The target is RNA polymerase sigma factor 70 region 4 type 2 domain-containing protein, from Planctomycetes bacterium RBG_19FT_COMBO_48_8.

Target sequence: MVEEISQRINNAMAHLPYEQQEVVIMHLQGELKFKEIAKAQGVSVGTVQSRYLYGLRKLRSLLNGEMEK

Starting nanobody, numbered sequentially along the chain: QVQLVESGGGLVQTGGSLRLSCAASGRTSSILATGWFRQAPGKEREFVSSILKYGGSTFYANSVKGRFTISRDNAKNTVYLQMNSLKAEDTAVYYCAALGFDLEGGGIKLQYDYWGQGTQVTVSS

In silico complex, binder last:
Amino acid sequence: MVEEISQRINNAMAHLPYEQQEVVIMHLQGELKFKEIAKAQGVSVGTVQSRYLYGLRKLRSLLNGEMEK
Amino acid sequence: QVQLVESGGGLVQTGGSLRLSCAASGRTSSILATGWFRQAPGKEREFVSSILKYGGSTFYANSVKGRFTISRDNAKNTVYLQMNSLKAEDTAVYYCAALGFDLEGGGIKLQYDYWGQGTQVTVSS
Repeated sequence: MVEEISQRINNAMAHLPYEQQEVVIMHLQGELKFKEIAKAQGVSVGTVQSRYLYGLRKLRSLLNGEMEK
Repeated sequence: QVQLVESGGGLVQTGGSLRLSCAASGRTSSILATGWFRQAPGKEREFVSSILKYGGSTFYANSVKGRFTISRDNAKNTVYLQMNSLKAEDTAVYYCAALGFDLEGGGIKLQYDYWGQGTQVTVSS
């Protein structure tokens, strides 16, 4: 069911470090560019890129590779 | 598809409060997070707050922590932003936005977002 999948995705999100959850939310939900997120988090663009990449890799792992980008 | 409708904006004095609502309709079962972004004239859009549909995780921009509270009523498919201790710098158009997913090719795709029309919040002294 679609709702059960939503719960699985939200549970996987909760396993990410907070800053990685923020980047995923800001970038995907808000369409903020990485440089805008970097300003908001007070870190370099490279750090934001790493948080996003690690966040997505962790989500894919927790969802057993079912997630596509 | 998902449609978002904001309400609750307006003119308020510094120190005052407003409560924004964001009602979702359509394919709401695929929503993962709903939240708020804002844009003041001449500035880039900035993140305000977001809440996951399940699990209760909330996120706040540093500029609003302690003053704004996000909450969710899943039965009504509505997300609320309670804004207290409002300041002049909170003046902006506030947009509701949702993150959703789709099932394509047998996989989960976190690709789409939805935006409301925006509601003006003006804080004056």

All structures and binding outcomes here come from computer prediction, and none is measured.

## Round 1: Position 32

What happens when the binder's Leu32, in CDR1, changes to Tyr? The change is predicted to impair binding, so the starting design remains the baseline. Leucine lies against the target's Ser6 and Ile9. Tyrosine keeps Ile9 and a backbone hydrogen bond to target Asn10 but leaves Ser6, while binder Leu110 loses target Leu28. The ring may be too bulky to sit comfortably against this helix.

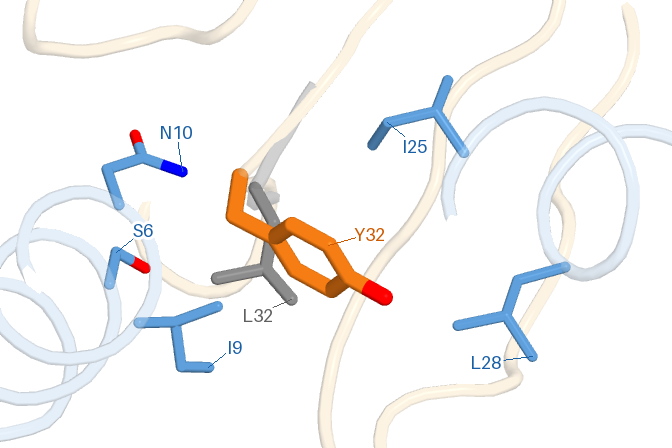
Leu32 to Tyr near target Ser6, Ile9 and Asn10, with the old side chain gray, the new one orange and target residues blue. These views use one predicted model apiece and draw its polar contacts as dashes; the discussion ignores those that don't recur across predictions.

## Round 2: Position 97

How does Ala97 to Leu, in CDR3, fare? Predicted binding is about the same, and alanine stays. Both residues hydrogen-bond to target Gln29 through the backbone. Leucine also rests against Gln29, but binder Phe37 loses its contact there, so the gain may be offset.

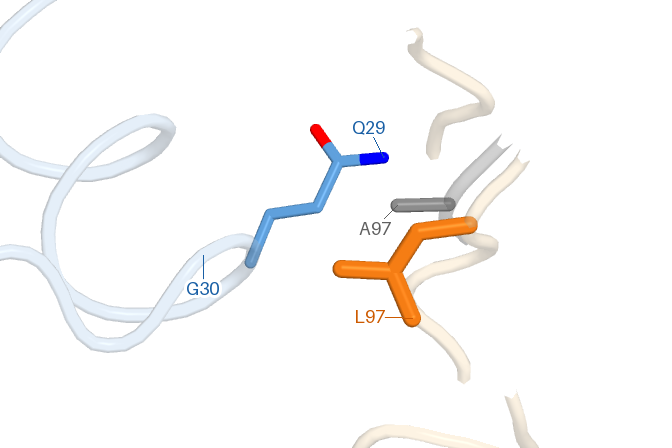
Ala97 to Leu beside target Gln29 and Gly30.

## Round 3: Positions 32, 55 and 107

What comes of combining Leu32 to Val in CDR1, Gly55 to Val in CDR2 and Gly107 to Leu in CDR3? Together they are predicted to improve binding, and all three enter the baseline. Val32 gives up target Ser6 but keeps Ile9 and the backbone bond to Asn10. Where Gly55 had no stable contact, valine lies against target Asn10, Asn11 and Ala14 and adds a backbone hydrogen bond to Asn10. Gly107 grazed target Glu66, whereas leucine finds no lasting partner. The added coverage of the helix is a plausible explanation, though no change is tested alone.

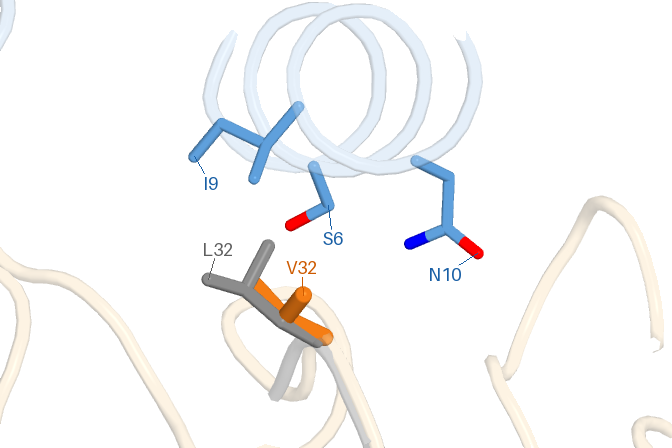
Leu32 to Val with target Ser6, Ile9 and Asn10.

## Round 4: Position 101

What does Phe101 to Lys do in CDR3? It is predicted to impair binding severely and is discarded. Phenylalanine covers the target's Val2, Ile5, Ser6 and Ile9, a mostly nonpolar helix face. With lysine, the binder cannot be placed reliably on the target. A flexible, charged side chain is probably a poor substitute for a broad ring on this patch.

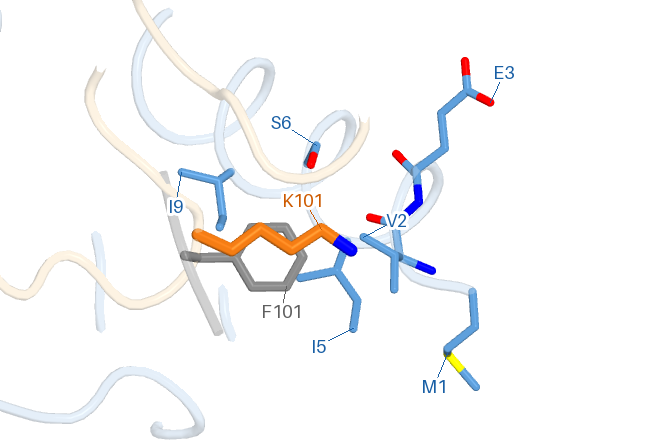
Phe101 to Lys, laid onto the earlier design's pose, near target Val2, Ile5, Ser6 and Ile9.

## Round 5: Position 99

And Leu99 to Val, also in CDR3? This is predicted to impair binding, so the baseline keeps leucine. Leucine reaches both Leu28 and Gln29 of the target, while valine reaches only Leu28. Both are hydrophobic, which suggests that length makes the difference.

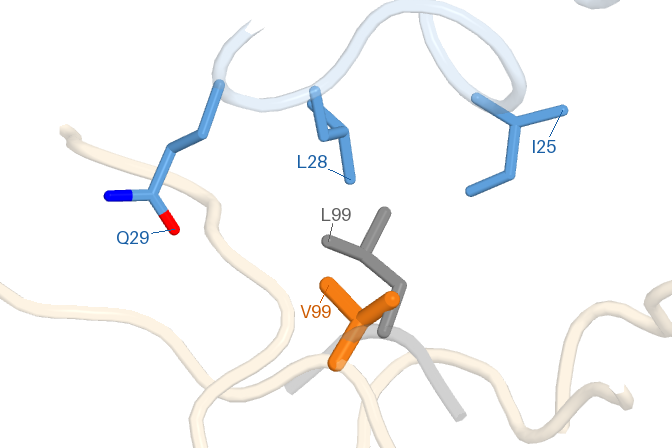
Leu99 to Val near target Ile25, Leu28 and Gln29.

## Round 6: Position 111

What follows from Gln111 to Gly in CDR3? The change is predicted to improve binding and joins the baseline. Glutamine has no persistent target contact, and glycine only brushes target Leu28. Nearby, however, binder Leu107 now settles against target Glu66 and Glu68. Glycine's backbone freedom may let the loop fit better, even though binder Glu104 comes close to the similarly charged Glu68.

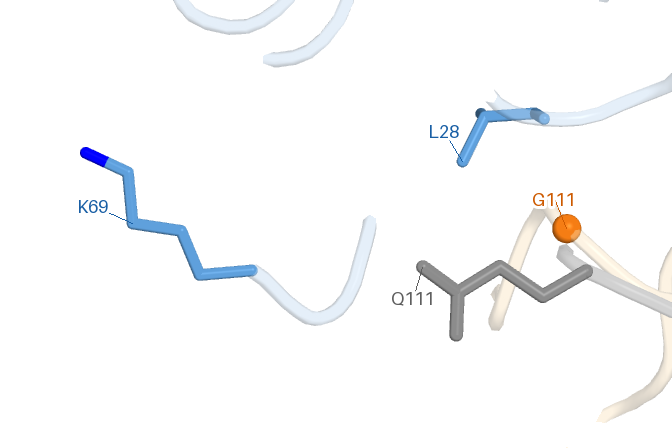
Gln111 to Gly with target Leu28 and Lys69.

## Round 7: Position 35

How does the design respond to Gly35 to Leu in CDR1? Leucine is predicted to impair binding greatly, and glycine stays. Glycine scarcely meets target Gln29, whereas leucine presses against Ile25 and Gln29. Other contacts appear too, but binder Ser50 loses its hydrogen bond to Gln29, and binder Phe37 loses target Gln29 and Gly30. Leucine seems to fill space the target needs.

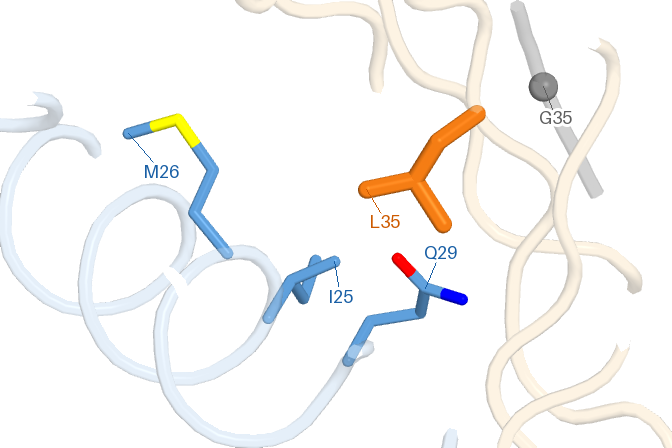
Gly35 to Leu beside target Ile25, Met26 and Gln29.

## Round 8: Position 97

What is the effect of Ala97 to Val in CDR3? Predicted binding hardly moves, and the baseline stands. Like leucine earlier, valine keeps the backbone hydrogen bond to target Gln29 and adds packing against it. This position seems to accept extra bulk without benefiting from it.

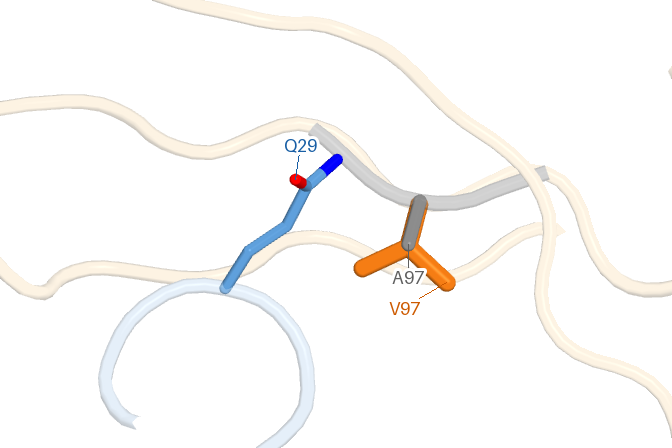
Ala97 to Val next to target Gln29.

## Round 9: Position 57

Where does Ser57 to Asn, in CDR2, lead? It leaves predicted binding about level and is not kept. Serine skims target Ala14, while asparagine hydrogen-bonds to target Gln21. Binder Arg45 also gains a salt bridge with target Glu31. These polar pairings may be worth little more than the contacts with water they replace.

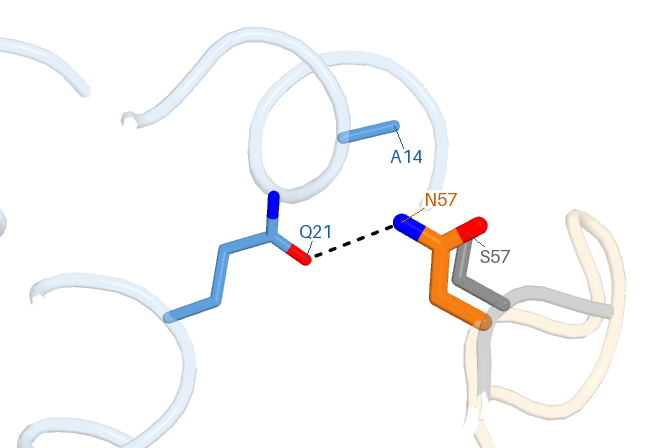
Ser57 to Asn near target Ala14 and Gln21.

## Round 10: Positions 35, 50 and 107

What about Gly35 to Leu in CDR1, Ser50 to Val in CDR2 and Leu107 to Asn in CDR3? The set is predicted to impair binding sharply, and none is carried forward. Leu35 again presses on target Gln29. Val50 cannot form serine's hydrogen bond to Gln29, and binder Ala97 loses its backbone bond there too. Asn107 retains leucine's contacts with target Glu66 and Glu68. Given round 7, Leu35 could account for the drop, leaving the other changes' effects unknown.

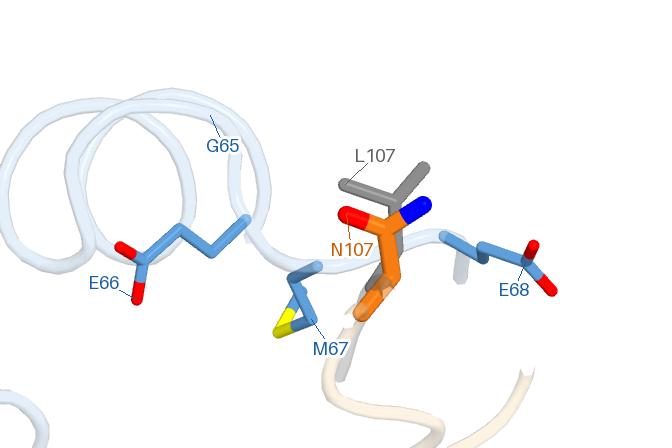
Leu107 to Asn alongside target Gly65, Glu66, Met67 and Glu68.

## Round 11: Position 53

How does Lys53 to Leu play out in CDR2? Binding is predicted to stay much the same, and lysine remains. Either residue hydrogen-bonds to target Asn10 through its backbone, which may explain the tolerance. Binder Leu107 loses target Glu66 and Glu68, and binder Glu104 is no longer near Glu68, with no evident net effect.

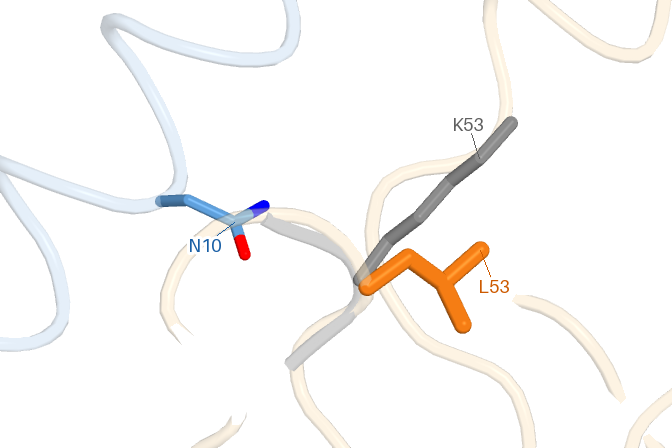
Lys53 to Leu beside target Asn10.

## Round 12: Positions 30, 35 and 104

What results from Ser30 to Arg and Gly35 to Ile in CDR1, with Glu104 to Ala in CDR3? The combination is predicted to impair binding heavily and is dropped. Arg30 lies against target Val2, which serine only grazed, and Ala104 removes a negative charge near target Glu68. Ile35 pushes against target Ile25 and Gln29, while binder Ser50 and Ala97 lose their hydrogen bonds to Gln29. Crowding at position 35 is again the likely cause, although this round does not isolate it.

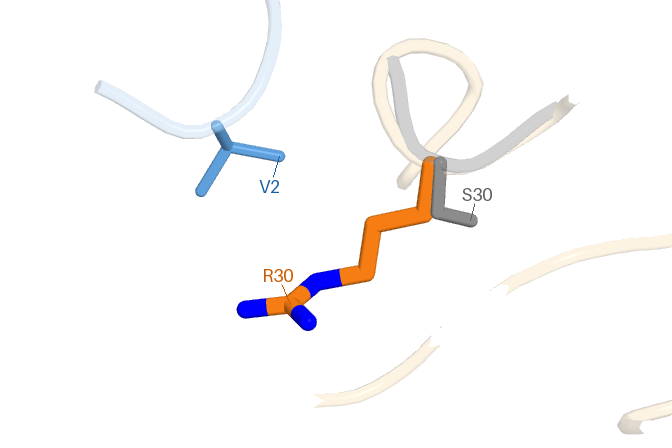
Ser30 to Arg next to target Val2.

## Round 13: Position 54

What does Tyr54 to Arg bring to CDR2? Arginine is predicted to impair binding, so tyrosine stays. Both cover the target's Glu3, Ser6, Gln7 and Asn10 and form a backbone bond to Asn10. Arginine even adds a hydrogen bond to Ser6, but binder Ser29 loses target Glu3 and binder Val55 loses target Asn11. A rigid ring may hold the neighboring loops against the helix better.

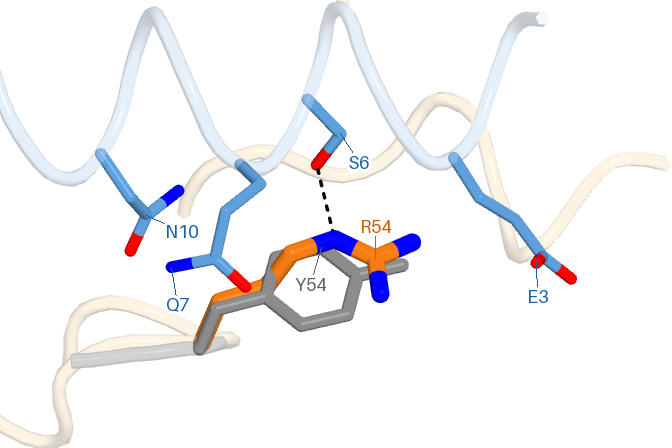
Tyr54 to Arg against target Glu3, Ser6, Gln7 and Asn10.

## Round 14: Position 113

How does Asp113 to Ser, in CDR3, compare? It is predicted to improve binding and becomes part of the baseline. Aspartate sits against target Gln29 and Glu31, placing its negative charge beside the glutamate's. Serine keeps both contacts and hydrogen-bonds to Glu31, as binder Trp115 now does too. Replacing repulsion with hydrogen bonding probably explains the gain.

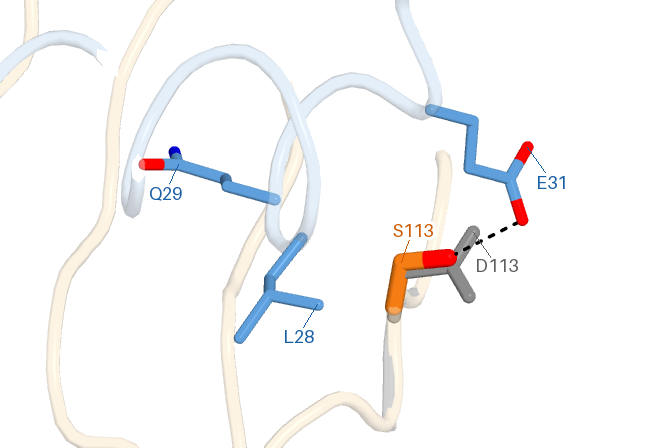
Asp113 to Ser near target Leu28, Gln29 and Glu31.

## Round 15: Position 101

What happens with Phe101 to Trp in CDR3? Predicted binding is essentially unchanged, and phenylalanine is retained. Tryptophan still covers target Val2, Ile5 and Ile9, and hydrogen-bonds to Ser6 in place of packing against it. Binder Leu103 loses target Ile5, and binder Trp115 loses its bond to target Glu31. Set beside the lysine result, this suggests that either ring supplies the nonpolar surface the patch needs.

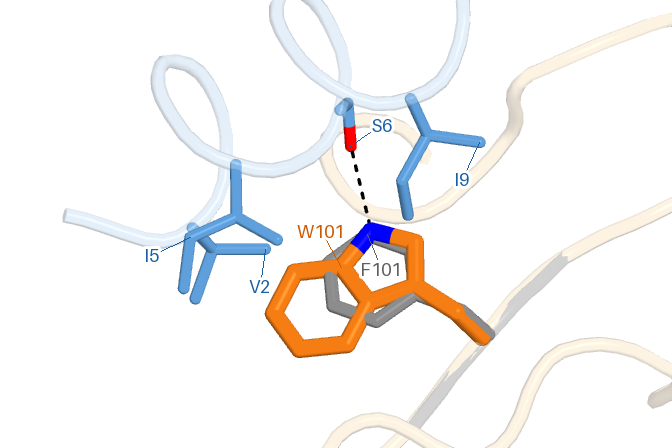
Phe101 to Trp over target Val2, Ile5, Ser6 and Ile9.

## Round 16: Position 55

And Val55 to Ile in CDR2? There is no appreciable shift in predicted binding, so valine stays. Isoleucine makes the same contacts with target Asn10, Asn11 and Ala14, including the backbone hydrogen bond. Its extra carbon apparently finds little more to cover.

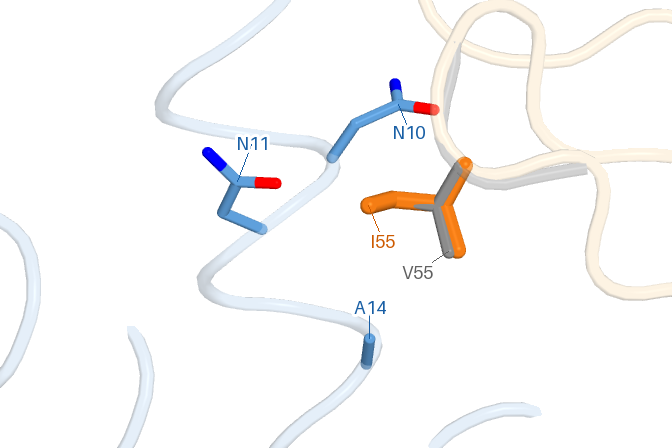
Val55 to Ile with target Asn10, Asn11 and Ala14.

## Round 17: Positions 33, 109 and 113

What comes of Ala33 to Met in CDR1, with Lys109 to Pro and Ser113 to Ala in CDR3? Together they are predicted to impair binding, and the baseline holds. Alanine at 33 only brushes target Gln29, while methionine reaches Met13, Ile25 and Gln29. Pro109 gives up lysine's contact with target Glu68, and Ala113 keeps serine's packing but cannot make its hydrogen bond to target Glu31. Those losses, a stiffer loop or crowding by methionine could each contribute.

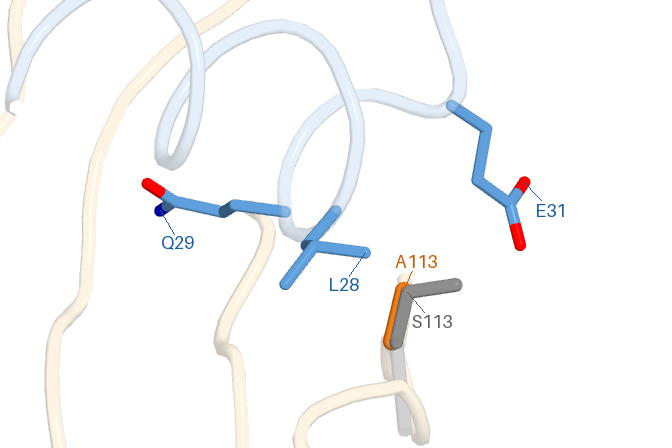
Ser113 to Ala near target Leu28, Gln29 and Glu31.

## What the predictions favor

The best design is the one from round 14, carrying Leu32 to Val, Gly55 to Val, Gly107 to Leu, Gln111 to Gly and Asp113 to Ser. Its interface is modelled with confidence, and it is predicted to bind far better than the start.

Final sequence: QVQLVESGGGLVQTGGSLRLSCAASGRTSSIVATGWFRQAPGKEREFVSSILKYVGSTFYANSVKGRFTISRDNAKNTVYLQMNSLKAEDTAVYYCAALGFDLEGGLIKLGYSYWGQGTQVTVSS

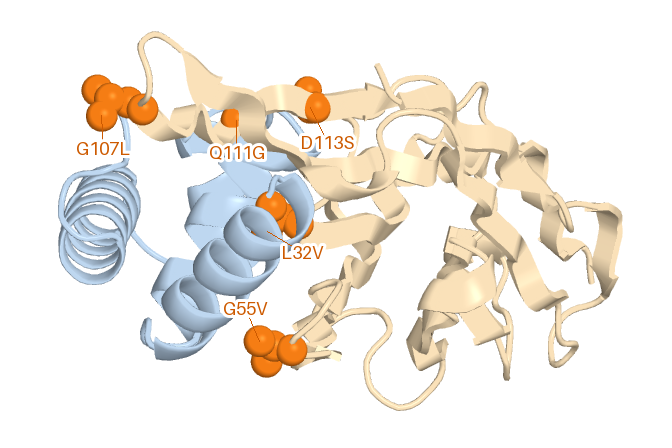
The final complex, with the target pale blue, the binder pale orange and side chains that differ from the start as orange spheres.

Along the target's first helix, the predictions favor an aromatic ring at binder position 101, over target Val2, Ile5 and Ile9, and tyrosine at 54. Modest aliphatic side chains suit binder positions 32 and 55, and the binder's backbone supplies hydrogen bonds to target Asn10.

Around target Gln29, they favor glycine at binder position 35, leucine's reach at 99, and intact hydrogen bonds from Ser50 and the backbone of residue 97. Beside target Glu31, a small, neutral hydrogen-bond donor suits binder position 113. Glycine is favored at 111, perhaps helping CDR3 lie along target Glu66 to Glu68, where binder Ile108 pairs backbone to backbone.

The choices to avoid are bulk at binder position 35, lysine at 101, tyrosine at 32, arginine at 54, valine at 99 and aspartate at 113. Added contacts alone do not ensure better predicted binding, especially when they displace the hydrogen bonds to target Gln29.